# Recognition of a TrmB-Type Protein by a Nanobody

The target is a protein from the Microgenomates group, annotated as containing the N-terminal domain of the transcription regulator TrmB. The sequence shown may represent only one domain.

Target: MSIQTDNLPGLLEPFGLSQEEARIYLYLVEKRITTALSVSRHLHLGRTKVYRLLDKLIEKQLAVQRVDSAGFKFVANDPSQLDILLFRKEGEVAVLRKSLPQILATLKSRLGVAQPGSQIIYYRGKNGLSQVNWNLLRAKMEFASFEVATANAYLPKREAEKLRRQLVEKKIMTRTITNRKIIESFTEVSEMVSQWWQIRHIPSSILKIQADIFIYNDVYTACHYLEDGDIFCFEMYNRQLAEMQKQLFENLWKQAKKMEIVNDHGKAIITK

Starting nanobody: EVQLVESGGGLVQAGGSLRLSCVASGITLSTFGNAWYRQPPGNERDWVATIGSSFTSYADSVKGRFTVSRDNAKNTLYLQMNSLEPEDTATYYCWDKQNEIWGQGTLVTVSS

Modelled complex:
């Protein structure tokens, strides 16, 4: 797949470039050597702004300033310089990973009181969905779930895999009811598939599953995926509601049919 | 008929060893998950060990002392239990994930 025309500035942003920095950098790469005036004209940016953005590229060692007989010029460095930016980011992550345990210990000791201030907690967007999923680690033995047909559509694979490993480490069973007739392979955490996950199918004529629902401890959680791509989740901390919803889940679980798991990566199909 | 039948339980002194067997009939033991559980007297059934296609996993209380293995040719799951302690006294059950079935159990009693 070619990425050269449509999204290349977007692919540069994770390296620390703003959208405008990325546009200037790509122009420099194309021209190899140019002036701030040429950049200003082609990208429709003010001359002062162009100099500031070029300075940021020079700080990142993606560009250099040259003076010759014709005046000031700006030259793109070899694009392999992006490897050096990546190497620096890896170093930054390594330092943070090394310091994180002490930071967590210190912050946890300063919380004082760790209890919810309300019976309902609202979450929104991908970050909210992430938090709701991480909260599943609070389950004492298991959580029950109804899963909408678009499994894991919004949680990044790397984050989902870390969560699955931690669910296994805590020995939390997951029991899932789905409308899906086929689940494709979705995980490298084979122990979860083999020991800590049970999956059953229910026809949509019996229950049409339109939200992700999680039930554990005294918590009822629902996640809704809106038509505009927005995400809305809530957690209700209410023992009586959670117990009632768990009983409803158990009744549907008895009606739901076991799916045949066909590999240790979670591929599953309905049985007759 | 589909069933799992455990054997090899009995009375053993602390520090001793036992090997449990679980023979499957009517099914082929899954490469995706077979496990041992145990139920101490008066308590709930606890997970002990699991064997999958490329891994084994153990409860903290038995790690280093117990070994799960499987012989596909004999359709049999094994649990080798070493350095037994009185706390290991329980009825031990074999479990097959795919069919969600249990065996009838075999009693292990560890005396001090």
């Amino acid at each position: 797949m070619s990425i050269q025309t449509d999204n290349l500035p977007g692919l540069l942003e994770p390296f620390g470039l703003s959208q405008e920095e990325a546009r200037i950098y790509l122009y420099l790469v194309e021209k190899r050597i140019t002036t701030a005036l040429s950049v200003s004209r082609h990208l429709h940016l003010g001359r002062t702004k162009v100099y500031r953005l070029l300075d940021k590229l020079i700080e990142k060692q993606l560009a250099v300033q040259r003076v010759d007989s014709a005046g000031f010029k700006f030259v793109a460095n070899d694009p392999s310089q992006l490897d050096i930016l990546l190497f620096r980011k890896e170093g930054e992550v390594a330092v943070l990973r090394k310091s994180l345990p002490q930071i967590l210990a210190t912050l946890k000791s300063r919380l004082g009181v760790a209890q919810p201030g309300s019976q309902i907690i609202y979450y929104r967007g991908k970050n909210g969905l992430s938090q709701v999923n991480w909260n599943l680690l609070r389950a004492k033995m298991e959580f029950a779930s109804f899963e909408v047909a678009t499994a894991n559509a919004y949680l990044p694979k790397r984050e989902a895999e870390k969560l699955r490993r931690q669910l296994v480490e805590k020995k939390i069973m997951t029991r899932t009811i789905t409308n899906r007739k086929i689940i494709e392979s979705f995980t490298e955490v084979s122990e979860m598939v083999s020991q800590w996950w049970q999956i059953r199918h229910i026809p949509s004529s019996i229950l049409k599953i339109q939200a992700d629902i999680f039930i554990y401890n005294d918590v009822y959680t629902a996640c809704h995926y809106l038509e505009d791509g927005d995400i809305f989740c809530f957690e209700m901390y209410n023992r009586q509601l959670a117990e009632m919803q768990k009983q409803l889940f158990e009744n549907l679980w008895k009606q739901a049919k076991k799916m045949e798991i066909v590999n240790d990566h979670g591929k599953a199909i309905i049985t007759k | 008929e589909v069933q799992l039948v455990e054997s090899g339980g009995g009375l053993v002194q602390a520090g001793g060893s036992l090997r449990l067997s679980c023979v499957a009939s009517g099914i082929t033991l899954s490469t995706f998950g077979n496990a041992w559980y145990r139920q101490p007297p008066g308590n709930e059934r606890d997970w002990v060990a699991t064997i999958g296609s490329s891994f084994t996993s153990y409860a903290d209380s038995v790690k280093g002392r117990f070994t799960v293995s499987r012989d596909n040719a004999k359709n049999t799951l094994y649990l080798q239990m070493n350095s037994l302690e009185p706390e290991d006294t329980a009825t031990y059950y074999c479990w097959d994930k795919q069919n969600e079935i249990w065996g009838q159990g075999t009693l292990v009693t560890v005396s001090s």

The site combines a helical stretch from Ser190 to Gln195, a neighboring strand bearing Trp197, Gln198 and Arg200, and a loop from Lys258 to Asp264. Numbering runs sequentially along each chain, without an antibody scheme.

All structures and binding effects here are computed rather than measured, and may be mistaken. Each variant is compared with the template, the best design up to that point.

## G33Y/A35E/S53T

This variant is predicted to bind far more weakly. In the template, Gly33 and Ala35 of CDR1 graze target Ser194 and Gln195, respectively, while Ser53 of CDR2 hydrogen-bonds to target Asp264. Added bulk or charge may be hard to accommodate, but the variant yields no reliable pose, and no single substitution can be blamed.

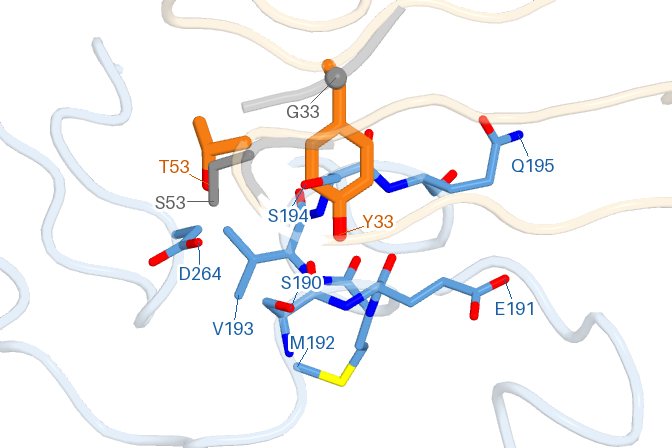
G33Y and S53T overlaid on the template's pose near target Ser194, Gln195 and Asp264, with old side chains gray, new ones orange and target residues blue. These views use one predicted model apiece and draw its polar contacts as dashes; some don't hold up in repeat predictions, and the text doesn't count them.

## F32I/G52Q/N99W

Much weaker binding is predicted for this combination. The template's Phe32 (CDR1) rests against target Val262, Asn263 and Asp264, and its backbone hydrogen-bonds to Ser194. Binder Gly52 (CDR2) lies at the edge of Ser194, and the backbone of Asn99 (CDR3) bonds to target Lys258. Two substitutions add considerable bulk, but the variant's placement is too uncertain to show a cause.

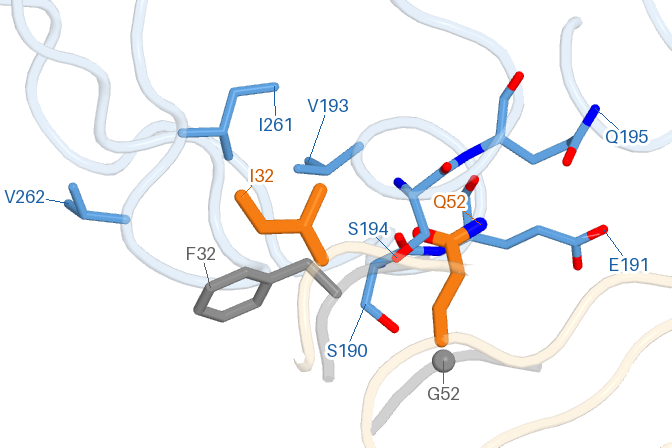
F32I and G52Q overlaid on the template's pose near target Ser194, Ile261 and Val262.

## F32Y/N99H/E100R

The variant is expected to bind far more weakly. Besides altering binder positions 32 and 99, it replaces Glu100 of CDR3, which forms a salt bridge with target Arg200 and packs against Lys258. Arginine would face two positive charges there. Repulsion is plausible, although no dependable pose emerges and the substitutions are not separated.

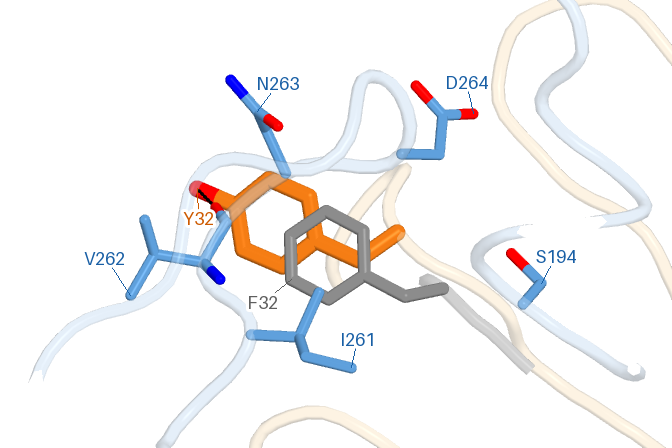
F32Y beside target Ser194 and the Ile261–Asp264 segment.

## E100V

On its own, E100V is predicted to weaken binding greatly. Valine has no carboxylate to pair with target Arg200, and the model no longer settles on a binding geometry. The salt bridge appears to help anchor this template.

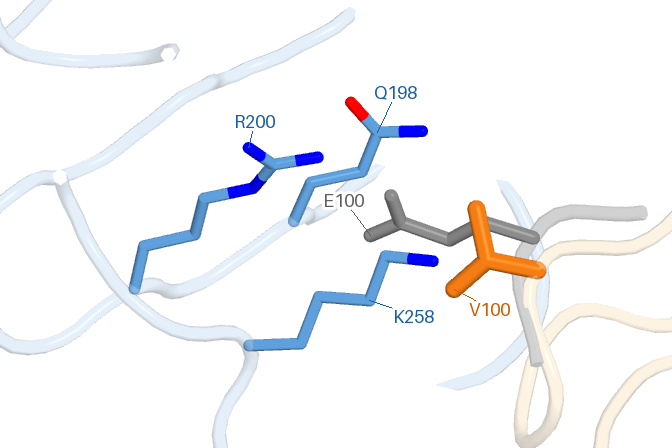
E100V overlaid on the template's pose near target Gln198, Arg200 and Lys258.

## F55I

A large loss of affinity is computed for F55I. Phe55 of CDR2 lies against target Ser190, Glu191 and Ser194. Isoleucine keeps the hydrophobicity but gives no convincing pose, suggesting that the flat ring suits this helical surface better than a branched chain.

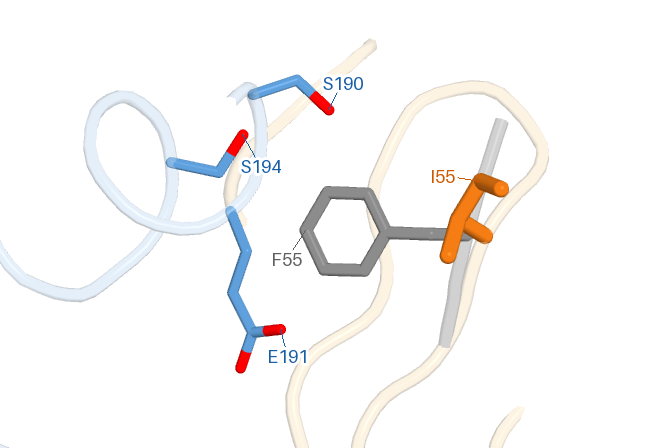
F55I overlaid on the template's pose near target Ser190, Glu191 and Ser194.

## T31K/N34T/F55Y

This variant, too, is predicted to bind far more weakly. Thr31 and Asn34 of CDR1 make no persistent target contact, while tyrosine adds a hydroxyl to the ring that covers the helix. With the pose unresolved, either that hydroxyl or an indirect effect on CDR1 could be responsible.

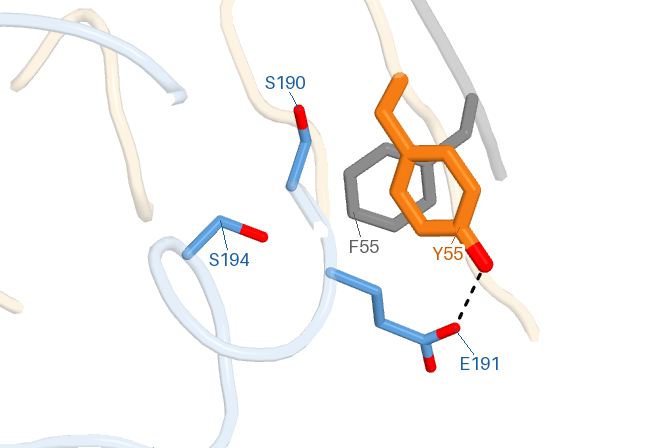
F55Y beside target Ser190, Glu191 and Ser194.

## E100W

With tryptophan at position 100, the nanobody is predicted to bind more weakly. An indole can stack against cationic side chains such as target Arg200 and Lys258, but no trustworthy pose supports that here. It apparently cannot make up for the salt bridge.

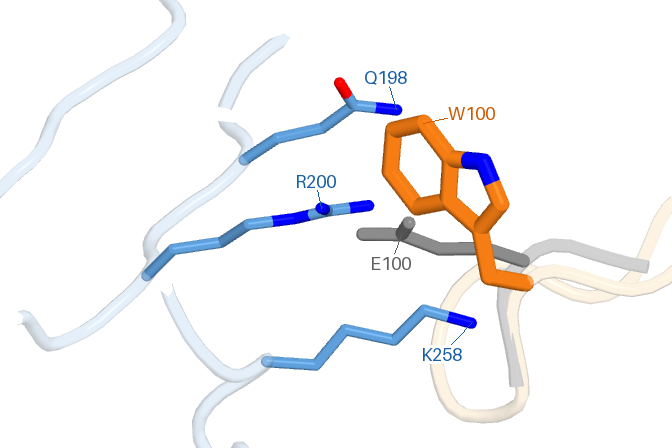
E100W overlaid on the template's pose near target Gln198, Arg200 and Lys258.

## E100D

Weaker binding is also predicted for E100D. Aspartate preserves the charge but is shorter by a methylene group, and its pose remains uncertain. Reaching target Arg200 while lying along Lys258 may require the length of glutamate.

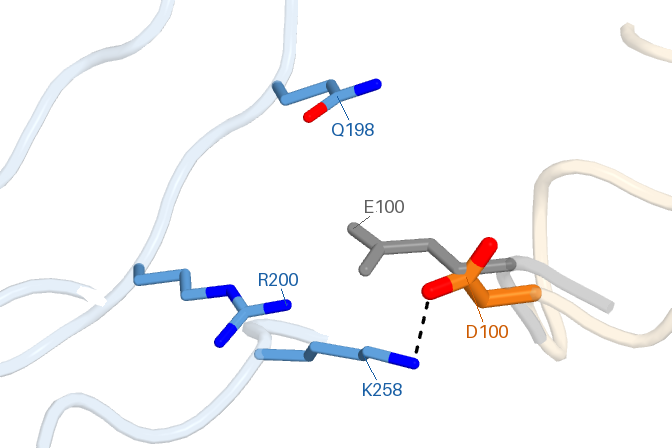
E100D beside target Gln198, Arg200 and Lys258.

## K97N

The K97N variant is predicted to bind more tightly and becomes the template. Lys97 of CDR3 hydrogen-bonds to the backbone of target Val193 and Trp197 and packs against Val193 and Ser194. Asn97 keeps the Trp197 bond, exchanges the Val193 bond for one to the Ser194 backbone, and adds a bond to Gln198. It packs against Ser194 and Gln195.

An amide both donates and accepts hydrogen bonds, which may suit this polar junction of helix and strand. Elsewhere, binder Glu100 gains contact with target Gln198, while binder Thr50 loses its bond to Gln195.

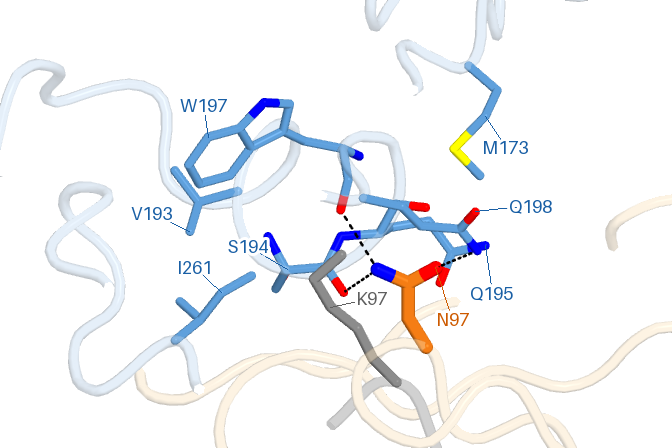
K97N among target Val193, Ser194, Gln195, Trp197 and Gln198.

## Q98M

Predicted binding is much weaker with Q98M. Gln98 of CDR3 hydrogen-bonds to the backbone of target Ile261. Methionine is similar in size but lacks the amide, which probably explains why no well-defined complex is obtained.

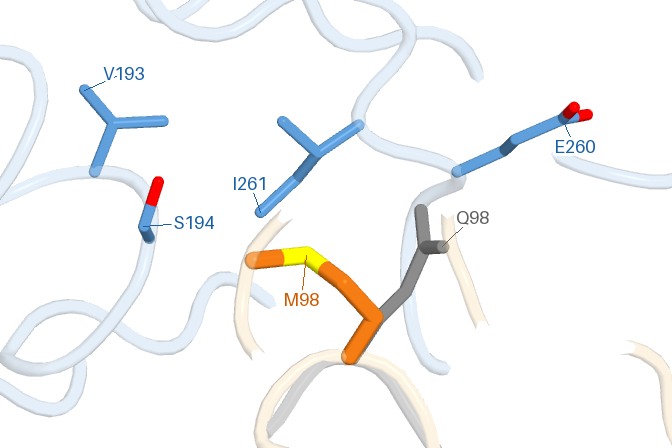
Q98M near target Glu260 and Ile261.

## F32V/A35V/E100T

Together, these substitutions are predicted to tighten binding, and all three pass into the template. Val32 packs against target Ser194, Ile261 and Asn263, giving up phenylalanine's contacts with Val262 and Asp264 and the backbone bond to Ser194. Val35 packs against target Gln195, which alanine only brushes. Thr100 hydrogen-bonds to target Lys258 but forfeits the salt bridge.

Binder Trp47 and Thr50 gain hydrogen bonds to Gln195, and the Ser53 backbone gains one to Asp264, while Trp47 leaves target Lys171 and Trp196. The nanobody seems to settle differently, though the benefit cannot be assigned to one substitution.

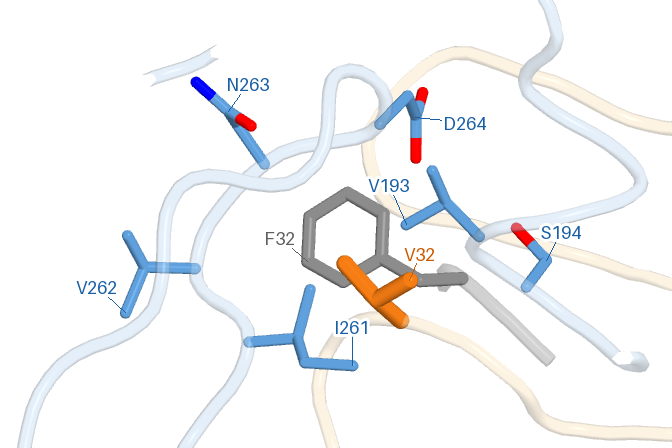
F32V beside target Ser194 and the Ile261–Asp264 segment.

## V32Y

This substitution is predicted to make binding far weaker. Tyrosine replaces the compact valine against target Ile261 and Asn263, and the variant cannot be placed with confidence. Because phenylalanine fits earlier templates, size alone is an incomplete explanation; the hydroxyl or the adjusted interface may matter.

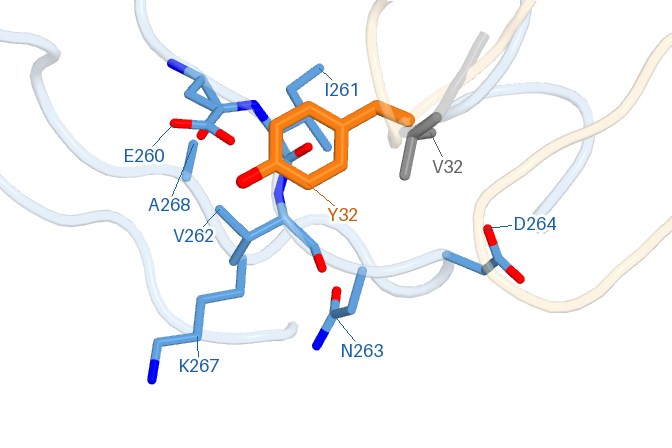
V32Y overlaid on the template's pose near target Ile261, Val262 and Asn263.

## S54T

Predicted binding is essentially unchanged, and the template keeps serine. At this CDR2 position, both residues hydrogen-bond to target Asp264 through backbone and side chain. The extra methyl group appears to make little difference.

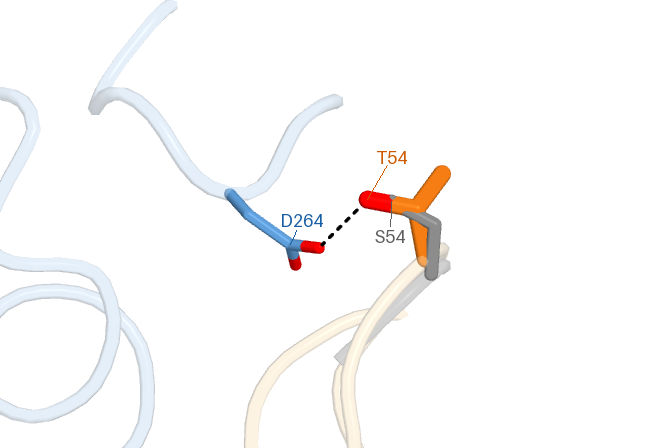
S54T beside target Asp264.

## T100E

With glutamate restored, the variant is predicted to bind more tightly and replaces the template. The threonine's hydrogen bond to target Lys258 gives way to packing against Gln198 and Lys258 and a renewed salt bridge with Arg200. Binder Gln98 shifts its packing from target Ile261 to Glu260, and the Phe55 backbone loses a bond to Asp264. The earlier triple variant therefore seems to have gained despite E100T.

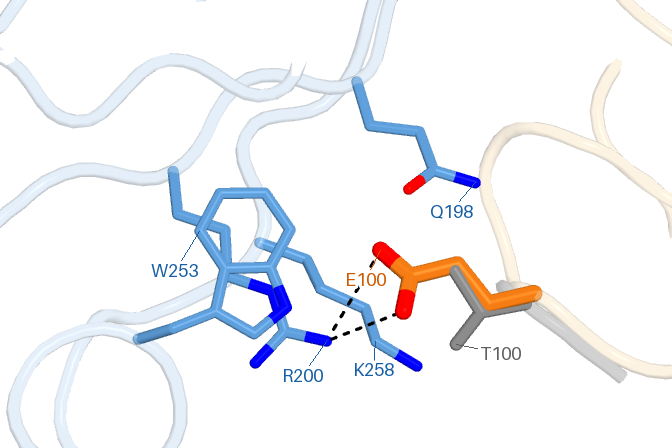
T100E among target Gln198, Arg200, Trp253 and Lys258.

## What the target asks of a binder

The best design overall carries F32V/A35V/K97N. It is predicted to bind far more tightly than the starting nanobody, with a moderately confident modelled interface.

Final nanobody: EVQLVESGGGLVQAGGSLRLSCVASGITLSTVGNVWYRQPPGNERDWVATIGSSFTSYADSVKGRFTVSRDNAKNTLYLQMNSLEPEDTATYYCWDNQNEIWGQGTLVTVSS

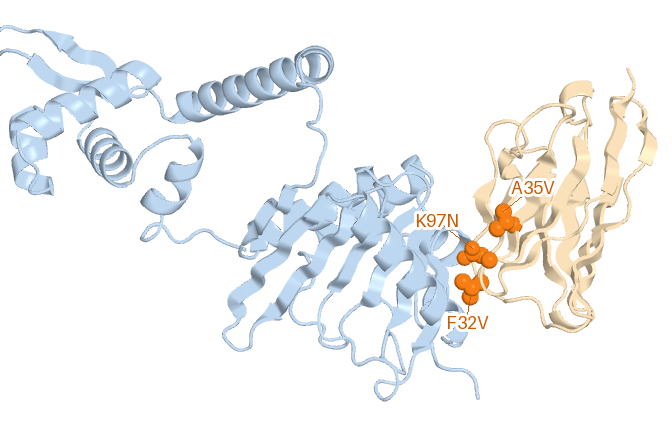
The final complex, with the target pale blue, the binder pale orange and side chains that differ from the start as orange spheres.

In CDR3, the predictions favor precisely placed polar groups: asparagine at 97 for target Trp197 and Gln198, glutamine at 98 for the Ile261 backbone, and glutamate at 100 for Arg200. In CDR2, they favor phenylalanine at 55 against the helix and a small hydroxyl-bearing residue at 54, which joins Ser53 in bonding to target Asp264. In CDR1, they favor valines at 32 and 35, tested only as a pair. These meet the Ile261–Asn263 segment and Gln195, respectively, and binder Tyr37 and Thr50 also hydrogen-bond to Gln195.

The predictions argue against tyrosine at 32, isoleucine at 55, methionine at 98, and shortening or neutralizing Glu100. At this site, retaining a residue's size, charge or hydrophobicity alone is often not enough.